Scientist: The target is a putative adenylate kinase from Methanobacteriales.

Its sequence is: MILLITGTPGTGKSTVAAVLKNKIEAFLVGVNELVEDKHLYTGIDENRGYKIVDLDAMCLELNRVVETSKEGDVLIVEGHLSHYFEDGDLVVVLRAKPSVLRERLKTKGWADSKIQENIEAEAIDICTFESYEIHGDNVNEIDTSDLKPEEVADLIIDVITGKKRFPVGNVDFLEDISL

The starting minibinder is: MTEREKLIAFFERLRDEYLAKKARYAAVLKANKGKFNKEVNAVNAMFKEAMHIISFAEGQIEQLRRQQ

Predicted starting complex, target first:
């Protein structure tokens, strides 16, 4: 089974994925680490200071990782761009209230302009729209604002086992920010 | 007006144009919250593109103002 965990930077993807990996003994691929290690980018955005990811190359490398997996394995693919991998069986979009996201990104030392950009993206559901375009009803939205990483991981296990579903469209942060 | 000042003015106009577009896209997204059809998805993508264009223009303005 291939599980994609995506969401705006600061929604807790890495922490949740690490907890989940240990709970269900899954294999974990971090997309950011894969992109860095394999040089899966076409350039650097000098104004914003981040790498322009080569999505085709990223997906090709993810396909290679999937080919090494065995029947019955759970593979977690975690990253802001993980939802661009079309062969995911389930997708979880982690969401966070703009106020919670701002606090988390400030604690990480991000510049105010970069924080604001990500808050706007979160408020208009960008990761959810992009995920739904590719994966349809396999997408689950989880609001992490008031949950510990362990609690989020338990909800994801309920999705994996079919005990719960979290369809898109039930998280609305538009009124939480000024646009 | 210097060439630097003309370039700054160009990027300020570009930024302002796309700020206005972004606001219109937000209004469409608000009116269609909970819908995930192709038309709404396209507006969401246009909002994202407007965000990138604004960020690029702001970066250019900052860089040009630092060149003294």
């Amino acid at each position: 089974m291939i599980l994609l965990i995506t969401g705006t930077p600061g929604t807790g993807k890495s922490t949740v994925a690490a907890v989940l990996k240990n709970k269900i003994e899954a294999f974990l691929v971090g997309v950011n680490e894969l992109v860095e290690d394999k040089h899966l980018y076409t350039g650097i955005d000098e104004n914003r200071g981040y790498k322009i990811v080569d999505l085709d190359a990223m997906c090709l490398e993810l396909n290679r990782v999937v080919e090494t997996s065995k029947e019955g394995d759970v593979l977690i693919v975690e990253g802001h761009l993980s939802h661009y991998f079309e062969d995911g069986d389930l997708v979880v979009v982690l969401r966070a209230k703009p106020s919670v996201l701002r606090e988390r990104l400030k604690t990480k030392g991000w510049a105010d302009s970069k924080i604001q950009e990500n808050i706007e993206a979160e408020a208009i559901d960008i990761c959810t729209f992009e995920s739904y375009e590719i994966h349809g009803d396999n997408v689950n939205e989880i609001d992490t604002s008031d949950l510990k990483p362990e609690e989020v991981a338990d909800l994801i296990i309920d999705v994996i086992t079919g005990k719960k579903r979290f369809p898109v469209g039930n998280v609305d942060f538009l009124e939480d920010i000024s646009l | 007006m210097t060439e630097r000042e003309k370039l700054i003015a160009f990027f300020e106009r570009l930024r302002d144009e796309y700020l206005a577009k972004k606001a219109r896209y937000a209004a469409v997204l608000k009116a269609n919250k909970g819908k995930f059809n192709k038309e709404v998805n396209a507006v969401n993508a246009m909002f994202k593109e407007a965000m990138h264009i604004i960020s690029f223009a702001e970066g250019q303005i900052e860089q040009l103002r630092r060149q003294q």

Colleague: All structures and binding outcomes here are predictions, with no measurements behind them.

Scientist: What happens with two binder edits, K to Q at position 35 and F to H at position 47?

Colleague: It is a large predicted loss. In the parent, loop residue K35 only grazes target F129, while F47 on helix 2 rests against target I124. The more polar histidine may suit that isoleucine poorly, but the mutant has no reliable bound model, and neither edit is isolated.

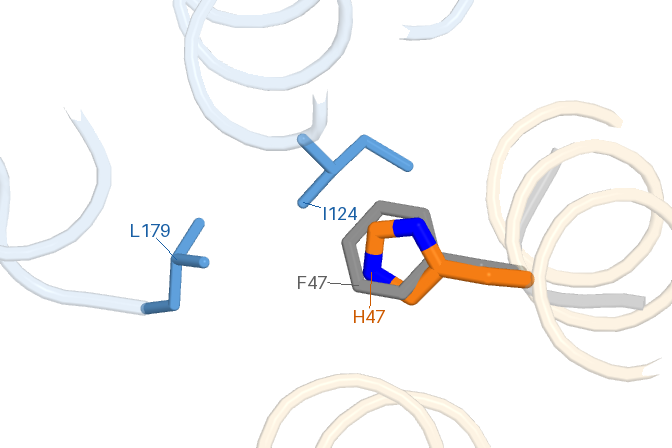
F to H at position 47, overlaid on the parent's pose, with the old side chain gray, the new orange, and target I124 and L179 blue. Here and below, any dashes link polar atoms that lie close in one sampled model; only those that persist from model to model count as bonds in the text.

Scientist: What about F to Y at position 36 with N to E at position 44?

Colleague: This mutant is predicted to bind far more weakly, and its placement is uncertain. The parent's loop residue F36 nestles among target T128, F129, Y132, V168 and G169. N44 on helix 2 touches target F129 and hydrogen-bonds to the I124 backbone. The added hydroxyl may fit badly, or glutamate may forfeit that bond.

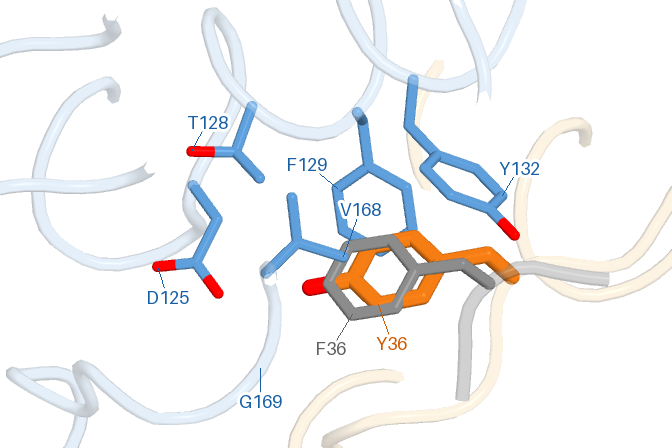
F to Y at position 36, near target F129, Y132 and V168.

Scientist: And F to V at position 36 with Q to L at position 63?

Colleague: The pair is predicted to be very harmful, leaving no dependable complex. Binder Q63 on helix 2 has no lasting target contact, so the likelier cause is that valine cannot fill the space of the F36 ring.

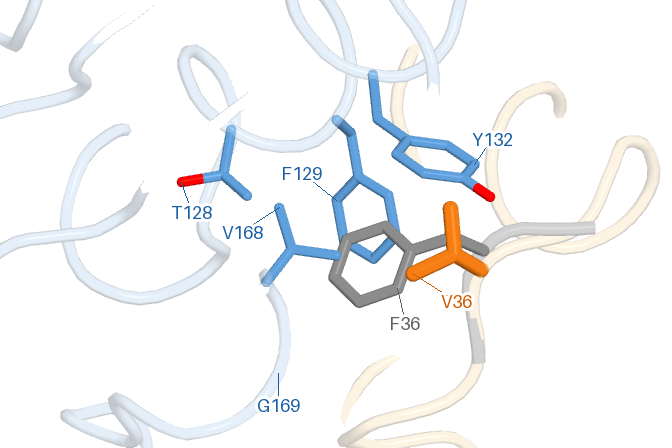
F to V at position 36, near target T128, F129 and Y132.

Scientist: How do K to V at position 35 and M to V at position 51 fare?

Colleague: The mutant is expected to be a much weaker binder. The parent's K35 is peripheral, but M51 on helix 2 lies against target E117. Short, branched valine may lack methionine's reach and suits helices less well, though no trustworthy pose shows which edit matters.

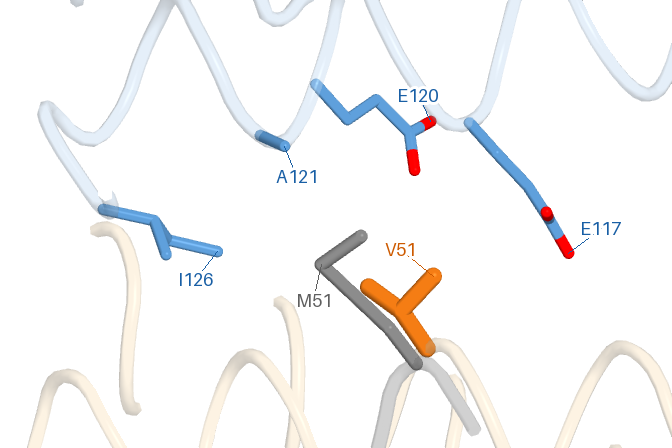
M to V at position 51, near target E117, E120 and A121.

Scientist: What about K to L at position 30 plus S to D at position 55?

Colleague: A large predicted loss follows, with no settled binding arrangement. The parent's K30 on helix 1 touches target L174, and S55 on helix 2 skims target R48 and E117. Removing a positive charge and adding a negative one may both be unwelcome on this acidic surface.

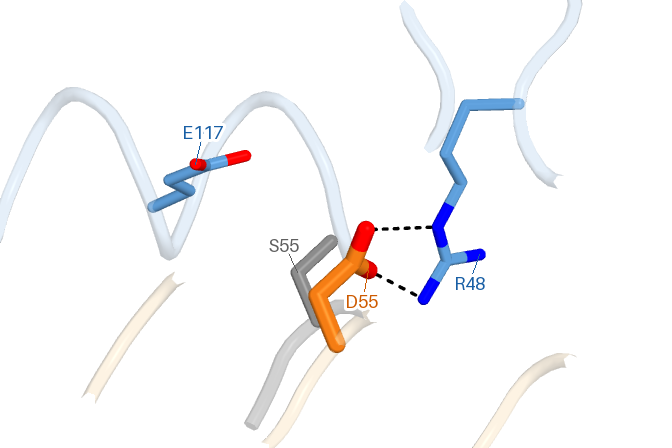
S to D at position 55, near target R48 and E117.

Scientist: And K to R at position 30 with K to Q at position 33?

Colleague: Together they are predicted to be harmless but no improvement, so the starting design remains the parent. Binder R30 still leans on target L174, and Q33 in the loop still touches target D172, as the lysines do.

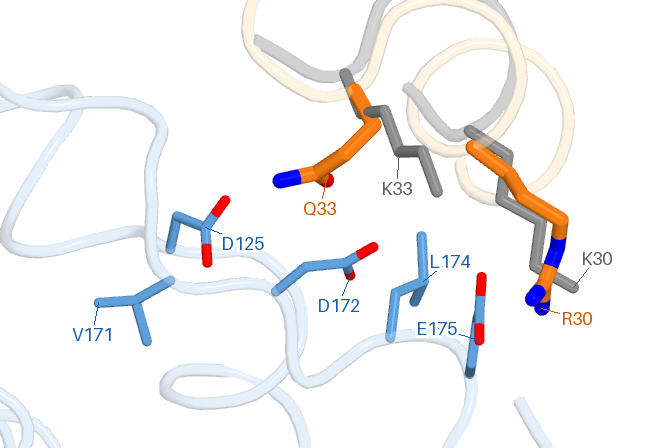
K to R at position 30 and K to Q at position 33, near target D172 and L174.

Scientist: What do A to L at position 26 and K to R at position 33 give?

Colleague: A predicted gain, making this mutant the parent. On helix 1, L26 reaches target I177 as well as alanine's partner, L179. Where K33 simply touches target D172, R33 forms salt bridges with D172 and E175 and lies against L174 and E175. Both hydrophobic coverage and charge pairing could contribute.

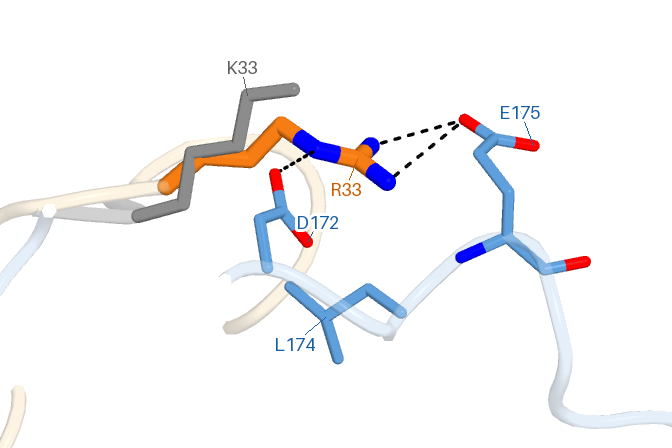
K to R at position 33, near target D172, L174 and E175.

Scientist: What about N to I at position 44 alone?

Colleague: It is predicted to be harmful. Isoleucine keeps the contact with target F129, but its side chain cannot hydrogen-bond to the I124 backbone, which probably explains the loss. Binder F36 also loses touch with target T128.

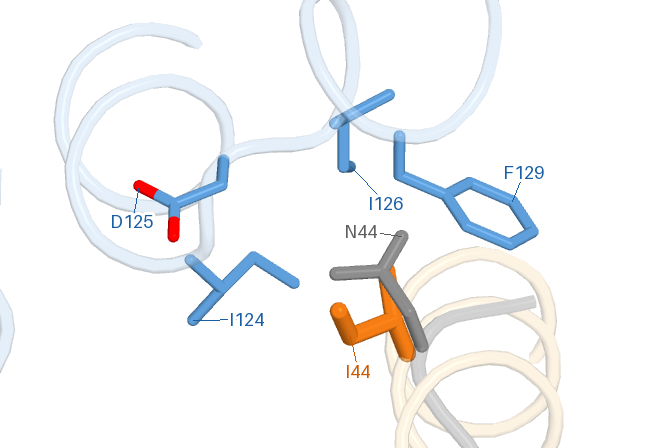
N to I at position 44, near target I124 and F129.

Scientist: And L to Y at position 29 with K to I at position 48?

Colleague: This mutant is expected to be a weaker binder. On helix 1, Y29 keeps leucine's contact with target I124, adds F129 and L174, and hydrogen-bonds to D125. On helix 2, I48 keeps target I126 and adds A121 and I124, but gives up lysine's salt bridge to E130. Binder N44 also loses its backbone bond. Those polar losses may outweigh the added packing.

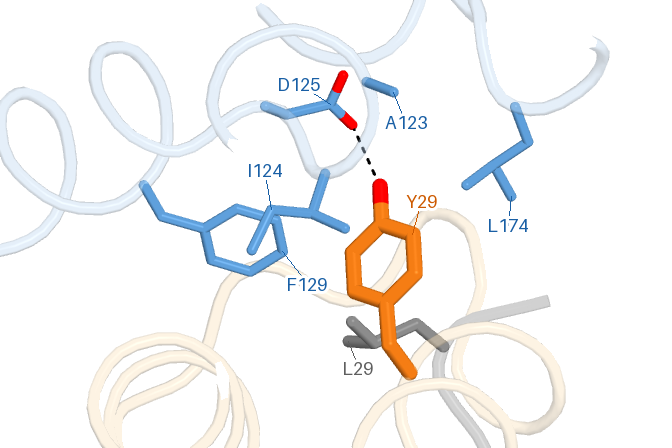
L to Y at position 29, near target I124, D125, F129 and L174.

Scientist: How does F to T at position 56 fare?

Colleague: Predicted binding is about the same, and the parent stays. This helix 2 position seems peripheral: phenylalanine just brushes target N47, and threonine brushes target N47 and R48.

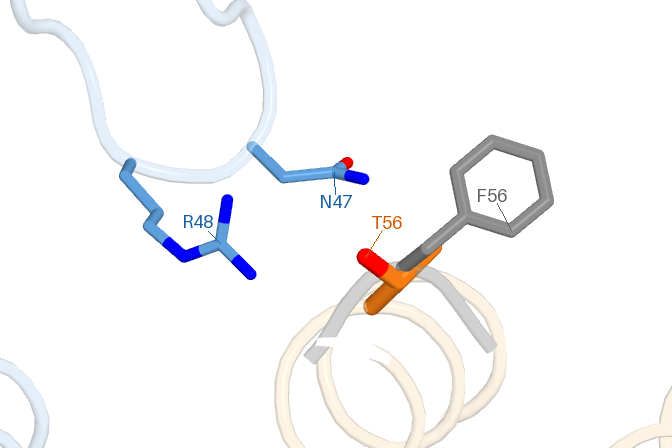
F to T at position 56, near target N47 and R48.

Scientist: What about L to Q at position 26 with K to F at position 48?

Colleague: That is a large predicted loss, without a credible bound pose. Glutamine puts a polar group where leucine meets target I177 and L179, and phenylalanine cannot replace lysine's salt bridge to target E130. Either could be responsible.

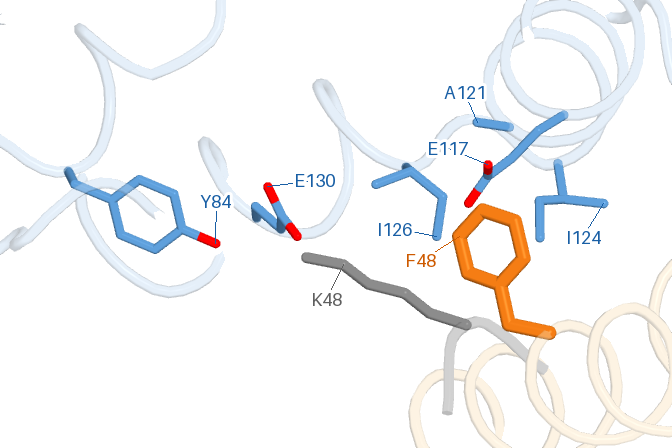
K to F at position 48, near target I124, I126 and E130.

Scientist: And K to R at position 30 with F to Y at position 47?

Colleague: This mutant is predicted to bind more tightly and becomes the parent. R30 keeps lysine's contact with target L174, adding hydrogen bonds to the L174 and I177 backbones and a salt bridge to E175. Y47 stays against target I124 and now touches and hydrogen-bonds to E120. R30 makes no such bonds in the earlier mutant with Q33, so its value may depend on its neighbours, and the credit cannot be divided.

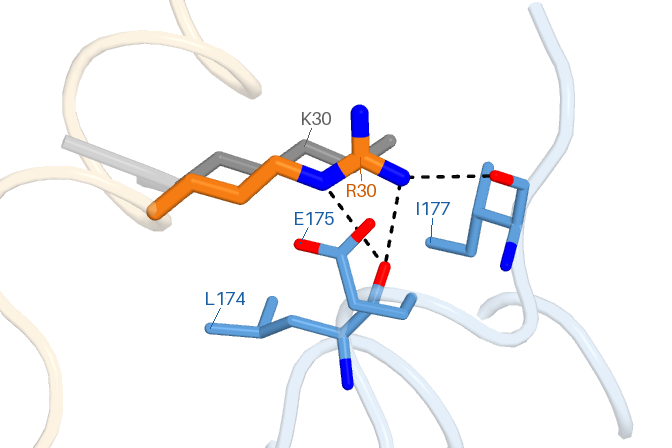
K to R at position 30, near target L174, E175 and I177.

Scientist: What follows from K to L at position 48 and M to N at position 51?

Colleague: A predicted loss. L48 touches target I124 and I126 but lacks the E130 salt bridge. N51 trades methionine's packing against target E120 and A121 for a hydrogen bond to E120, and binder N44 loses its backbone bond. The new contacts apparently do not compensate.

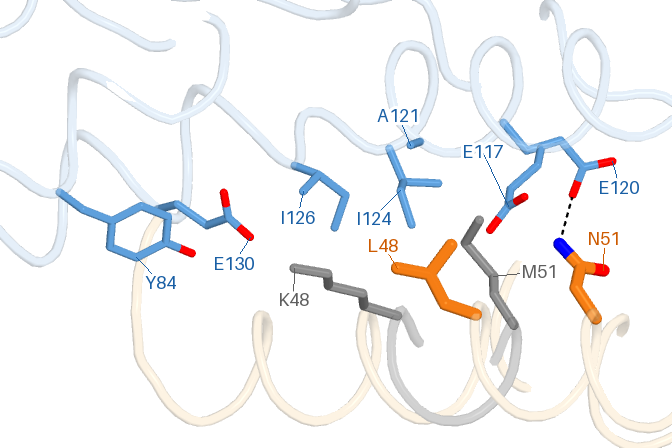
K to L at position 48 and M to N at position 51, near target E120, I126 and E130.

Scientist: What about Y to V at position 47 with K to F at position 48?

Colleague: The mutant is predicted to bind far more weakly and cannot be placed reliably. Valine lacks the ring and hydroxyl that engage target I124 and E120, and phenylalanine has no charge for target E130, so two anchors probably go together.

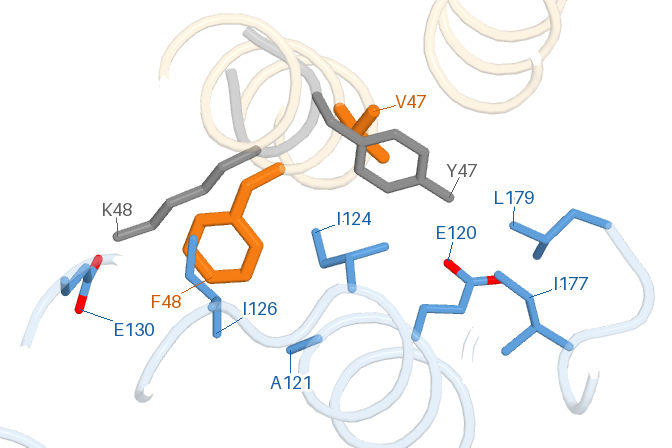
Y to V at position 47 and K to F at position 48, near target E120, I124 and E130.

Scientist: And N to R at position 44?

Colleague: It is predicted to be helpful, and this mutant becomes the parent. Arginine preserves the bond to the target's I124 backbone and the F129 contact, while lying against D125 and forming a salt bridge with it. That added pairing plausibly explains the gain. Elsewhere, binder L29 and F36 pick up target L174 and D125 respectively, while binder V40 and M51 release target F129 and A121.

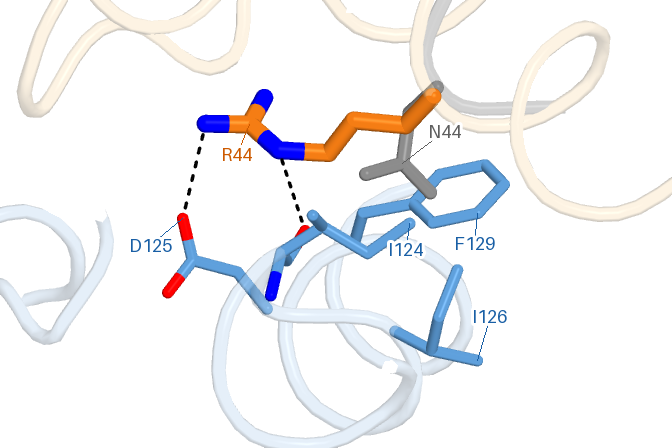
N to R at position 44, near target I124, D125 and F129.

Scientist: How about L to K at position 26 with F to N at position 36?

Colleague: A much weaker binder is expected. K26 exchanges leucine's packing against target I177 and L179 for an L174 contact and a bond to the I177 backbone. N36 only grazes target Y132 and V168, and binder L29 and R30 lose hold of target L174. Losing the ring's broad contact is probably part of the cost.

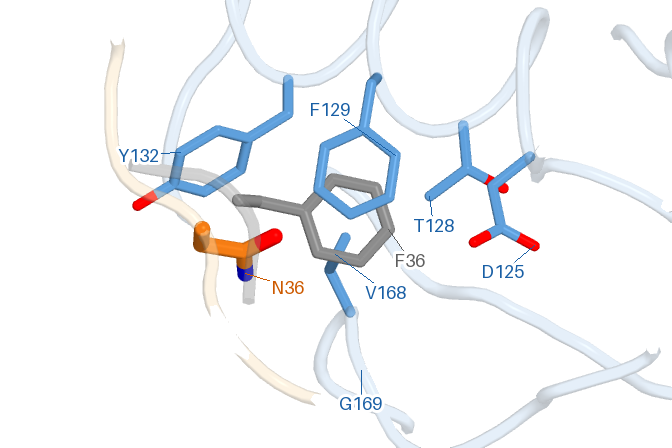
F to N at position 36, near target F129, Y132 and V168.

Scientist: And F to Q at position 56?

Colleague: The edit is predicted to be neutral and is not kept. Glutamine makes no consistent target contact, but phenylalanine only skims target N47, so there seems little to lose.

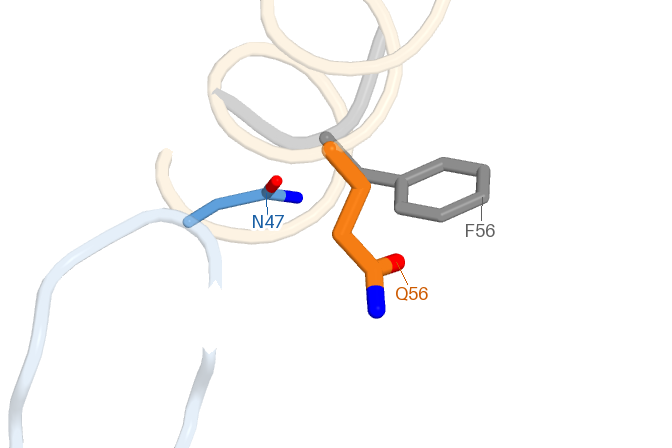
F to Q at position 56, near target N47.

Scientist: Which design is best overall?

Colleague: The current parent, carrying L26, R30, R33, R44 and Y47, is expected to be a much stronger binder than the start.

Its sequence is: MTEREKLIAFFERLRDEYLAKKARYLAVLRANRGKFNKEVNAVRAMYKEAMHIISFAEGQIEQLRRQQ

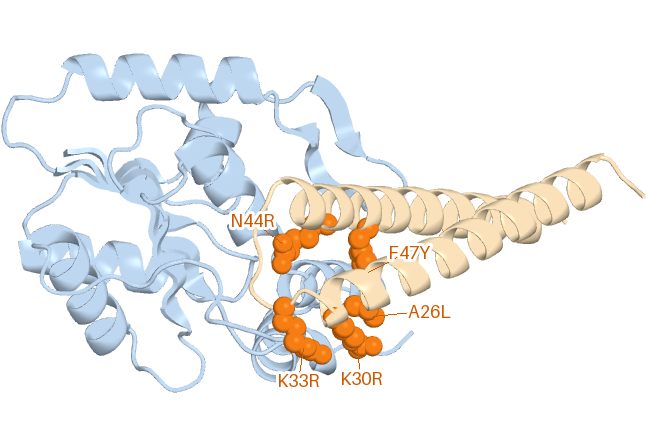
The final complex, with the target pale blue, the binder pale orange and side chains that differ from the start as orange spheres.

Scientist: What does this target want from a binder?

Colleague: The predictions favor hydrophobic contacts surrounded by positive charges. Binder F36 covers the target patch around F129, Y132 and V168, L26 meets I177 and L179, and L29 and Y47 meet I124, with the tyrosine also bonding to E120. Long basic side chains pair with the target's acids: binder K22 with E120, R30 with E175, R33 with D172 and E175, R44 with D125, and K48 with E130. Position 44 does best when it also bonds to the target backbone, while position 56 tolerates polar replacements.

The predictions disfavor isoleucine at binder position 44. They also argue against replacing F36, shortening M51, making position 26 polar or 48 hydrophobic, and putting histidine or valine at 47, although those warnings all come from paired edits.